The target is a DUF493 domain-containing protein from Cytophagales, a group of bacteria. DUF stands for "domain of unknown function", and the sequence here may be one domain of a longer protein. The binder is a nanobody, a single antibody domain that reaches its target mainly through three loops, CDR1 to CDR3.

Target sequence: MAERENRYASFREKLEIEYTWPSAYTFKFIVPQGNEEKVRELFPESEVLEKKSSKGNYTSLTARVMAESSDAIIEVYVRAQHIEGLIAL

Starting nanobody: QVQLQESGGGLVQSGGSLRLSCAASRNIDSLNTLGWYRQAPGNQRELVASIGLRDIPYYVDSVKGRFTISRDIAENTVYLQMNSLNPEDTAVYYCKGLLYRRGEYYEYWGKGTQVTVSS

Computed backbone of the complex, before any changes:
Amino acid sequence: MAERENRYASFREKLEIEYTWPSAYTFKFIVPQGNEEKVRELFPESEVLEKKSSKGNYTSLTARVMAESSDAIIEVYVRAQHIEGLIAL
Amino acid sequence: QVQLQESGGGLVQSGGSLRLSCAASRNIDSLNTLGWYRQAPGNQRELVASIGLRDIPYYVDSVKGRFTISRDIAENTVYLQMNSLNPEDTAVYYCKGLLYRRGEYYEYWGKGTQVTVSS
């Protein structure tokens, strides 16, 4: 538990420097075909813009959210970590 | 094309430690996500640890506090430090890399390294 908090410290500090909360934050994820719904579930109250690759083998998903804190952003990345094949841009 | 090569596996006593290395044939900082998977006989390959989402490491519950993933961009290498090993950790360990570049999505696997933990 404390170990997890230490791993986020650098990213949290970067977010606190760049943003004053609440603030808009944009997530962009790339996933293989079939995992789009798992990404949409991260953003139940936000529009998720999807662009499929020309061959259809992956999808780019973009969500712009009004984030209340650095922790809210970090929580999305933590929840996203189990999604197979996911890349965060 | 990226080639991944694991090393550092072997036979170790329960309670022991091993450090796995995964060397990449190309600059590792071009890979968006790096991870370790394992497969025991008769089981499906399972995620063990990954790093890449804002450099935040992820661990499955069974290895939390015992395993540490890290990467060294200058050496083009990702590591898995495995402490407090037990026989249930016995498996072939695979390195995996993900790359999104120029609108293309790529997945790379190593050949695996055997880890055997004796009781």
């Amino acid at each position: 538990m404390a170990e997890r908090e230490n791993r986020y410290a650098s990213f949290r500090e970067k977010l606190e420097i760049e943003y004053t909360w609440p603030s808009a934050y944009t997530f962009k994820f790339i996933v293989p075909q079939g995992n789009e719904e798992k990404v949409r579930e991260l953003f139940p109250e936000s529009e998720v813009l999807e662009k499929k690759s020309s061959k259809g083998n992956y999808t780019s998903l973009t969500a712009r959210v009004m984030a209340e804190s650095s922790d809210a952003i970090i929580e999305v990345y933590v929840r996203a970590q189990h999604i197979e094949g996911l890349i965060a841009l | 094309q990226v080639q991944l090569q694991e090393s550092g596996g072997g036979l170790v006593q329960s309670g022991g430690s091993l450090r796995l290395s995964c060397a990449a044939s190309r600059n590792i900082d071009s890979l968006n996500t790096l991870g370790w998977y394992r497969q025991a006989p008769g089981n499906q390959r399972e995620l063990v640890a990954s790093i890449g989402l804002r450099d935040i490491p992820y661990y499955v519950d069974s290895v939390k506090g015992r395993f540490t993933i890290s990467r060294d961009i200058a050496e083009n290498t990702v590591y898995l430090q495995m402490n407090s090993l037990n026989p249930e950790d016995t498996a072939v360990y695979y390195c995996k890399g993900l790359l999104y570049r120029r609108g293309e999505y790529y997945e790379y696997w190593g050949k695996g390294t055997q880890v055997t933990v004796s009781s």

Every structure and every ranking below comes out of a computer; nobody has measured whether any of these designs binds. Numbering simply counts along each chain.

The site combines the target's helix residues R7, Y8, F11, Y77, V78, Q81 and H82 with strand residues I30, P32 and Y58 and the closing loop from E84 to L89. It is largely greasy and aromatic, with polar groups and exposed loop backbone at the edges. In the starting model, the binder's CDR2 covers the helices, while its CDR3 lies over the strands and the loop. Each variant changes the template, meaning the best design so far.

## Variant 1: R54Y

The mutation R54Y, in CDR2, comes out level with the template in the prediction, so the template stays. The binder's R54 rests against the target's F11 and Y77, and its side chain hydrogen-bonds to Y77 and to the backbone of L89. Y54 keeps only F11. Neighbouring L53 picks up Y77 and L89, which may make up for some of the loss, while the binder's Y100 lets go of I87.

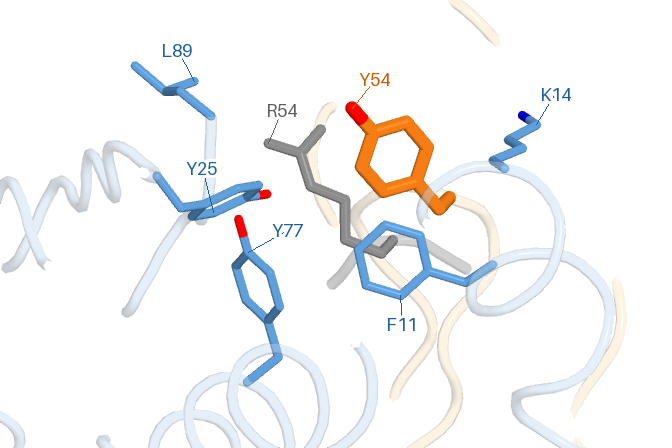
R54Y near the target's F11, K14, Y25, Y77 and L89, with the old side chain in gray, the new one in orange and the target's residues in blue. Throughout, dashed lines are the polar contacts of just the one model drawn; the text follows the consensus of the predictions, so the two can differ.

## Variant 2: Y58R

Also in CDR2, Y58R comes out behind in the prediction and is dropped. The binder's Y58 sits against the target's Q81. R58 stays there and adds a side-chain hydrogen bond to the backbone of Q81. Meanwhile the whole pose shifts, and the binder's I56 trades its backbone hydrogen bond to Q81 for contact with Y77. These contacts don't account for the lower ranking.

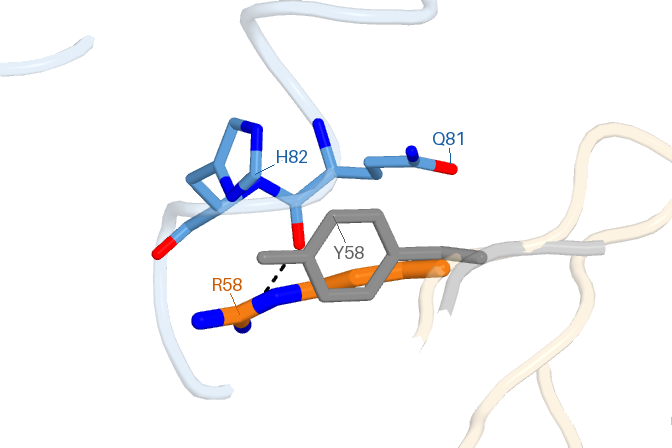
Y58R beside the target's Q81 and H82.

## Variant 3: L98V/G103V

Two CDR3 mutations, L98V and G103V, together come out behind in the prediction, leaving the template unchanged. The binder's L98 covers the target's G85 and I87; V98 reaches only I87. At 103, the backbone hydrogen bond to the target's Y58 survives the change. The binder's Y100 also loses I87. Valine's smaller side chain probably leaves the loop less well covered, though the pair can't be separated.

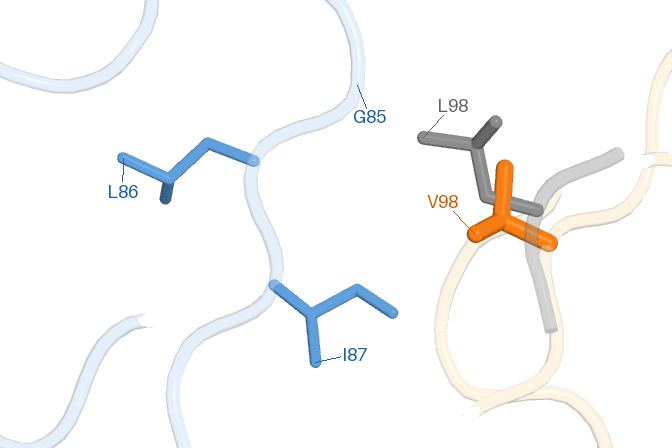
L98V near the target's G85, L86 and I87.

## Variant 4: R54H

Back at position 54, R54H ranks level with the template in the prediction, and the template is kept. H54 still meets the target's F11 but gives up Y77 and the hydrogen bonds that R54 makes. The binder's L53 again gains Y77, perhaps a partial compensation, while P57 loses its backbone hydrogen bond to Q81.

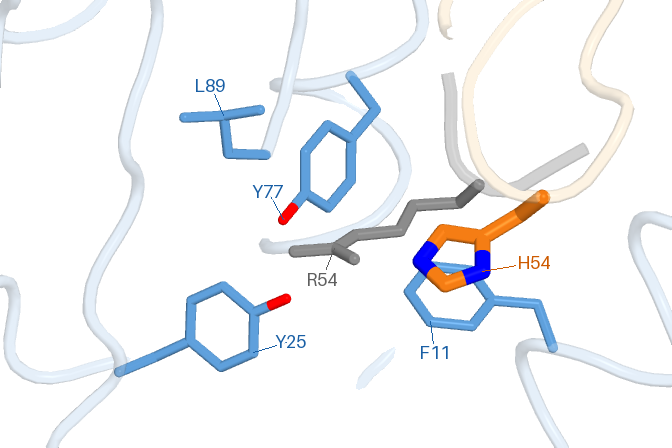
R54H near the target's F11, Y25, Y77 and L89.

## Variant 5: L53Q/Y59S

With L53Q and Y59S, both in CDR2, the design comes out ahead in the prediction. It becomes the template, so Q53 and S59 carry forward. The binder's L53 lies on the target's A80, Q81, L86 and A88, whereas Q53 holds no lasting contact. Y59 was only grazing R7, and S59 touches nothing. The gains lie elsewhere: the side chains of T33 and R54 now hydrogen-bond to the backbones of L86 and A88, and I56 settles against Q81. Those new bonds may outweigh the lost greasy contact, but which mutation helps is unresolved.

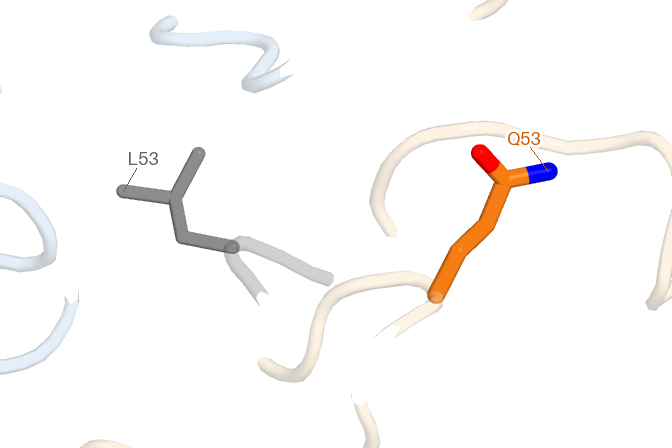
L53Q, with the old binder laid onto the new pose and no target residue close enough to be drawn.

## Variant 6: R54Q/Y100W

R54Q in CDR2 and Y100W in CDR3 put this variant far behind in the prediction, and neither is kept. Q54 retains the target's F11 but loses Y77 and the hydrogen bonds to the loop. The binder's Y100 sits among I30, I87 and L89; W100 keeps I30 and otherwise lands on K52, S53, Y58, T59 and S60. The pose shifts, and T33 and Y37 lose their hydrogen bonds to L86 and E84. Tryptophan's bulk may not fit where tyrosine did, but the two mutations are entangled.

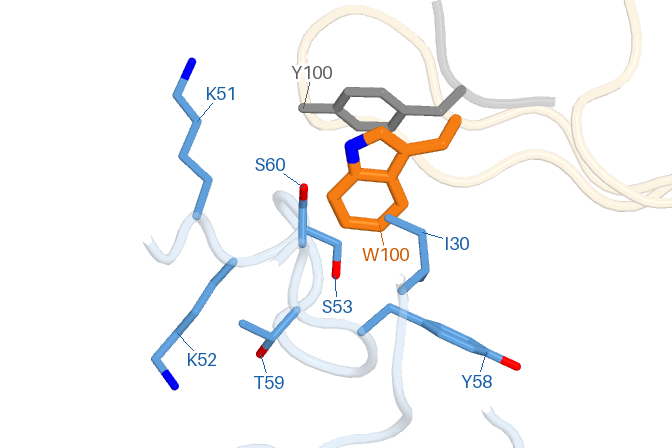
Y100W, with the old binder laid onto the new pose, near the target's I30, K51, K52, S53, Y58, T59 and S60.

## Variant 7: Y58L/Y105H

This variant joins Y58L in CDR2 to Y105H in CDR3, and it comes out behind in the prediction; the template stands. The binder's Y58 touches the target's Q81 and H82, while L58 moves to A88. Y105 spans I30, P32, Y58 and I87, and its side chain hydrogen-bonds to the backbone of G85. H105 keeps only Y58. Histidine's smaller side chain may cover less here, but the pose itself is different, so neither mutation can be blamed alone.

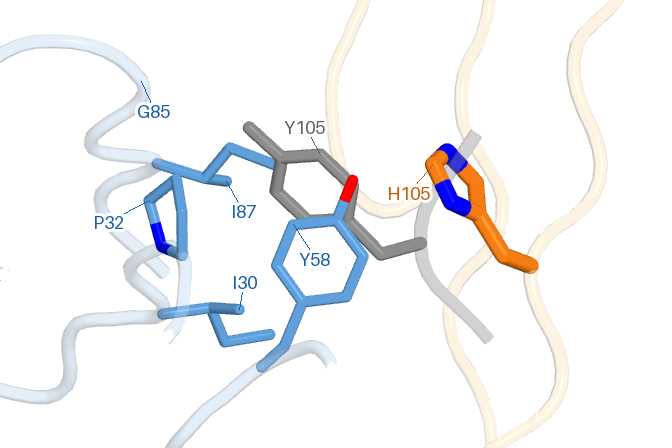
Y105H near the target's I30, P32, Y58, G85 and I87.

## Variant 8: I56V/Y100L

I56V in CDR2 and Y100L in CDR3 leave the design far behind in the prediction, and the template remains. The binder's I56 nestles among the target's Y8, F11, Y77 and Q81. V56 holds Y8, F11 and the backbone hydrogen bond to Q81. L100 keeps I30 and gains Y58 but loses I87 and L89. As the pose shifts, the T33 and R54 hydrogen bonds to the loop vanish, and the binder's K64 drifts near the like-charged R7. Both new side chains are smaller, which probably leaves greasy surface uncovered.

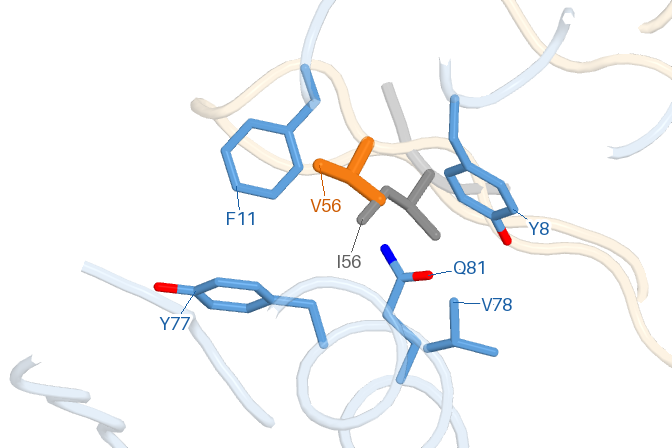
I56V near the target's Y8, F11, Y77, V78 and Q81.

## Variant 9: L98D/E107Q

The CDR3 pair L98D and E107Q comes out behind in the prediction and isn't carried on. D98 still meets the target's I87 but not G85. Q107 gains a hydrogen bond to the target's Y58, where E107 had no lasting contact. Against that, T33 loses its bond to L86, Y37 its contact with E84, and Y100 its contact with I87. A charged aspartate is likely a poor partner for greasy I87, though the mutations were tried only together.

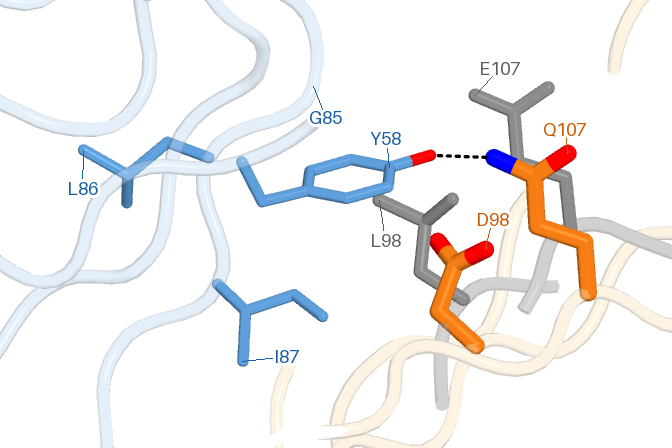
L98D and E107Q near the target's Y58, G85, L86 and I87.

## Variant 10: L98Y

A single CDR3 mutation, L98Y, comes out ahead in the prediction, and Y98 joins the template. Like L98, it covers the target's G85 and I87. Around it, the binder's S50 gains a hydrogen bond to Q81 and I56 reaches V78, though I56 gives up its backbone bond to Q81. Tyrosine's larger aromatic side chain may simply cover this patch better than leucine's.

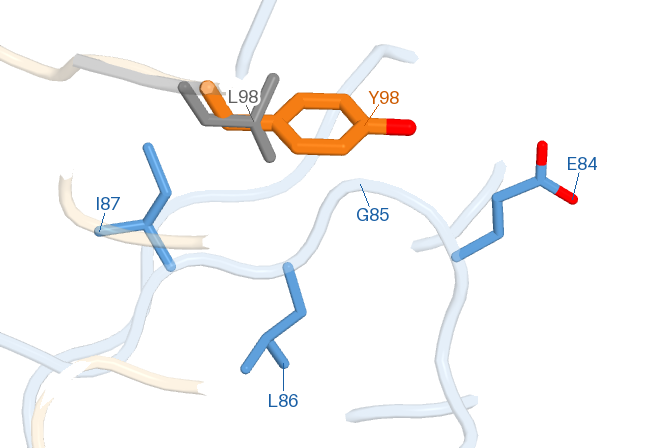
L98Y near the target's E84, G85, L86 and I87.

## Variant 11: R54K/Y100E

R54K in CDR2 with Y100E in CDR3 falls far behind in the prediction, so the template holds. The model can't settle on how this variant sits, which means its new contacts can't be read. In the template, R54 bonds to the target's Y77 and loop backbone, and Y100 lies among I30, Y58, I87 and L89. Placing glutamate's negative charge in that greasy pocket is a plausible problem, but K54 may contribute too.

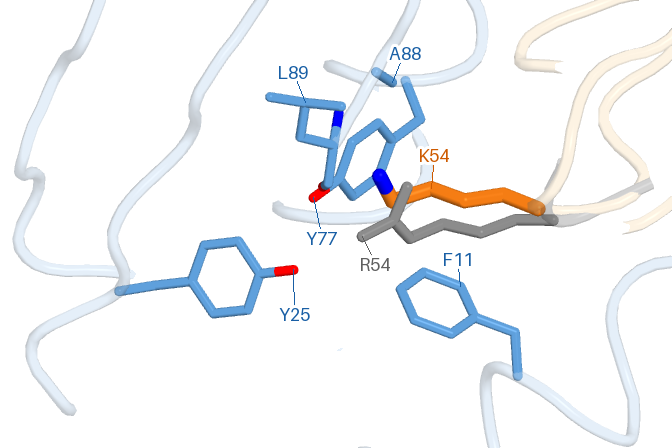
R54K, laid onto the earlier design's pose, near the target's F11, Y25, Y77, A88 and L89.

## Variant 12: Q53L

Q53L restores the starting leucine in CDR2 and comes out behind in the prediction; Q53 stays. Both side chains merely brush the target's A88. The losses are around them: S50's hydrogen bond to Q81, R54's to the backbone of A88, and I56's contact with V78. Polar glutamine may suit this loosely packed spot better than greasy leucine.

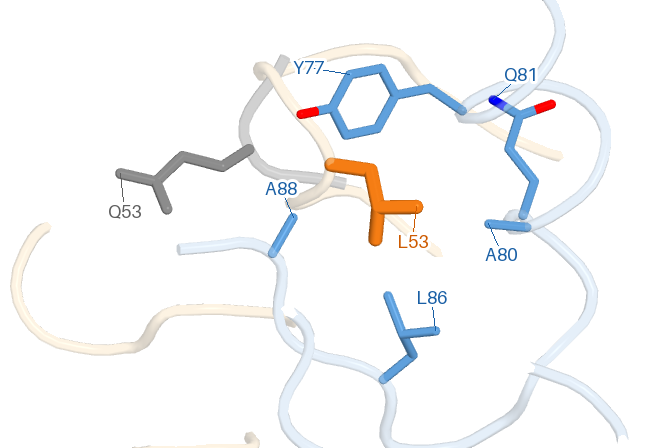
Q53L near the target's Y77, A80, Q81, L86 and A88.

## Variant 13: T33S/E104S

T33S in CDR1 and E104S in CDR3 come out far behind in the prediction, and the template is unchanged. The T33 side chain hydrogen-bonds to the backbone of the target's L86; S33 only skims that residue. At 104, both side chains just graze the target's Y58. The lost bond may matter, but so large a drop isn't explained by these contacts.

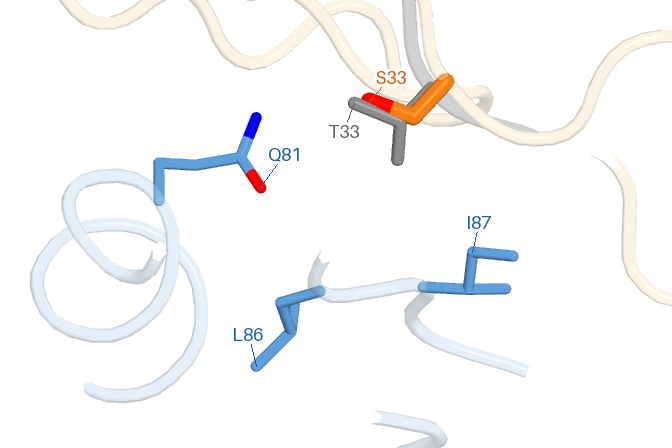
T33S near the target's Q81, L86 and I87.

## Variant 14: I56F/Y98T

I56F in CDR2 and Y98T in CDR3 rank far behind the template in the prediction, and both are dropped. F56 finds the target's Y8, F11, Y77 and V78 but leaves Q81. T98 hardly reaches I87 and loses G85. The shifted pose brings N32 to L89, R54 into a hydrogen bond with Y25, and D55 against K14, yet breaks the bonds from T33 to L86, Y37 to E84 and S50 to Q81. Threonine is probably too small to replace Y98, though F56 may share the blame.

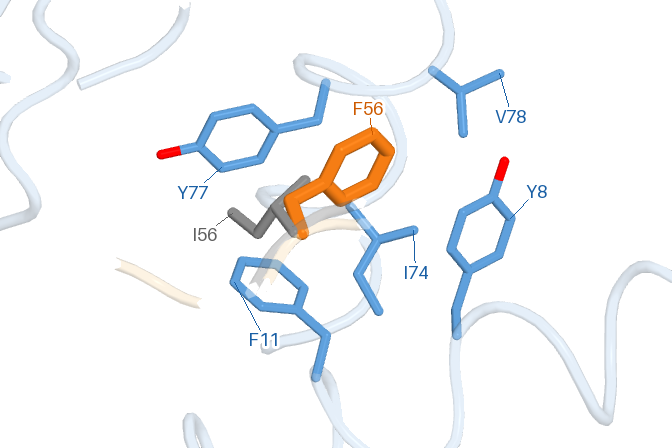
I56F, with the old binder laid onto the new pose, near the target's Y8, F11, I74, Y77 and V78.

## Variant 15: L31I/P57T

L31I in CDR1 and P57T in CDR2 together come out ahead in the prediction, so I31 and T57 enter the template. Neither L31 nor I31 has a lasting contact with the target. The binder's P57 leans on R7 and Y8; T57 instead makes a backbone hydrogen bond to Y8. Threonine's backbone can hydrogen-bond more freely than proline's, which may help, but I31 can't be ruled out as a contributor.

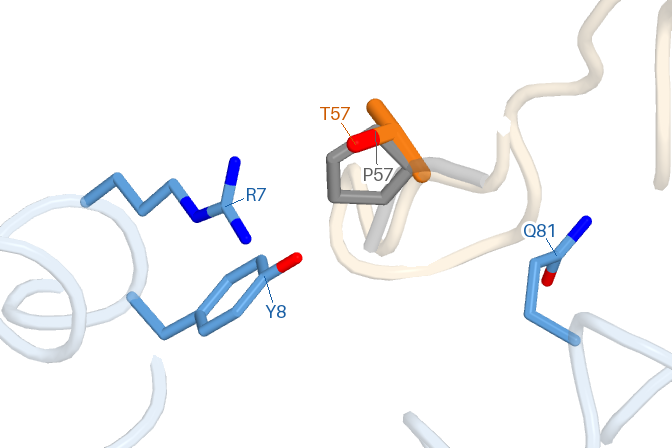
P57T near the target's R7, Y8 and Q81.

## Variant 16: Y100R

Y100R, alone in CDR3, comes out behind in the prediction, and Y100 is retained. R100 keeps the target's I30 but loses Y58, I87 and L89. New contacts from L47 to E84 and from S50 to the backbone of Q81 don't make up the difference. A charged, non-aromatic side chain is probably a poor match for this greasy pocket.

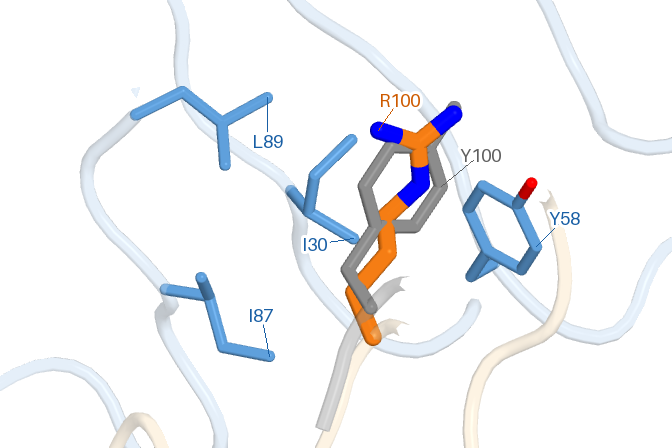
Y100R near the target's I30, Y58, I87 and L89.

## The best design

The overall best is the template after variant 15, carrying L31I, L53Q, P57T, Y59S and L98Y. It comes out far ahead of the starting design in the prediction.

Final nanobody: QVQLQESGGGLVQSGGSLRLSCAASRNIDSINTLGWYRQAPGNQRELVASIGQRDITYSVDSVKGRFTISRDIAENTVYLQMNSLNPEDTAVYYCKGYLYRRGEYYEYWGKGTQVTVSS

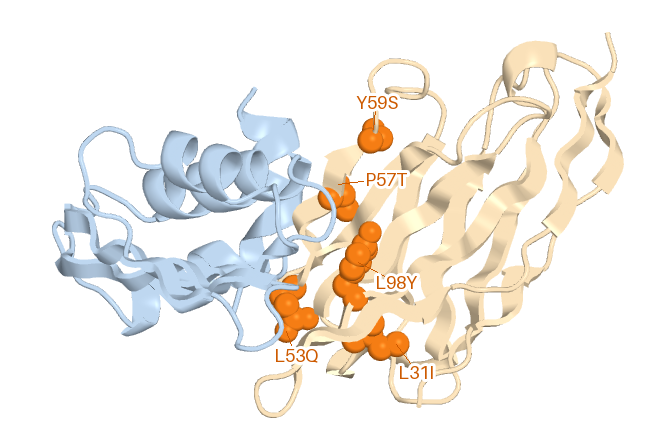
The whole final complex, with the target in pale blue, the binder in pale orange and the side chains that differ from the start as orange spheres.

## What this target wants from a binder

The predictions favor aromatic side chains in CDR3 over the target's strands and closing loop. Tyrosine at 100 is the steadiest choice: arginine alone ranks behind, and tryptophan, leucine and glutamate all fall far behind, though each came with a second mutation. At 98, tyrosine beats leucine in a clean comparison, while valine, aspartate and threonine appear only in losing pairs. Y105 also looks worth keeping, on the weaker evidence of one paired change.

In CDR2, isoleucine at 56 suits the greasy helix face; valine and phenylalanine both sit in variants that fall far behind, but never alone. Glutamine is favored over leucine at 53, and tyrosine over arginine at 58. Position 54 is more forgiving than its many contacts suggest, since tyrosine and histidine rank level with arginine; glutamine and lysine were tested only alongside changes at 100. Threonine at 57 belongs to a winning pair, so its own share is unknown.

At the edges, hydrogen bonds to the target's loop backbone seem useful, and T33 is a sensible residue to keep, with the caveat that T33S was paired. Above all, the predictions advise against putting charge at 98 or 100, or shrinking the side chains that cover I87 and L89.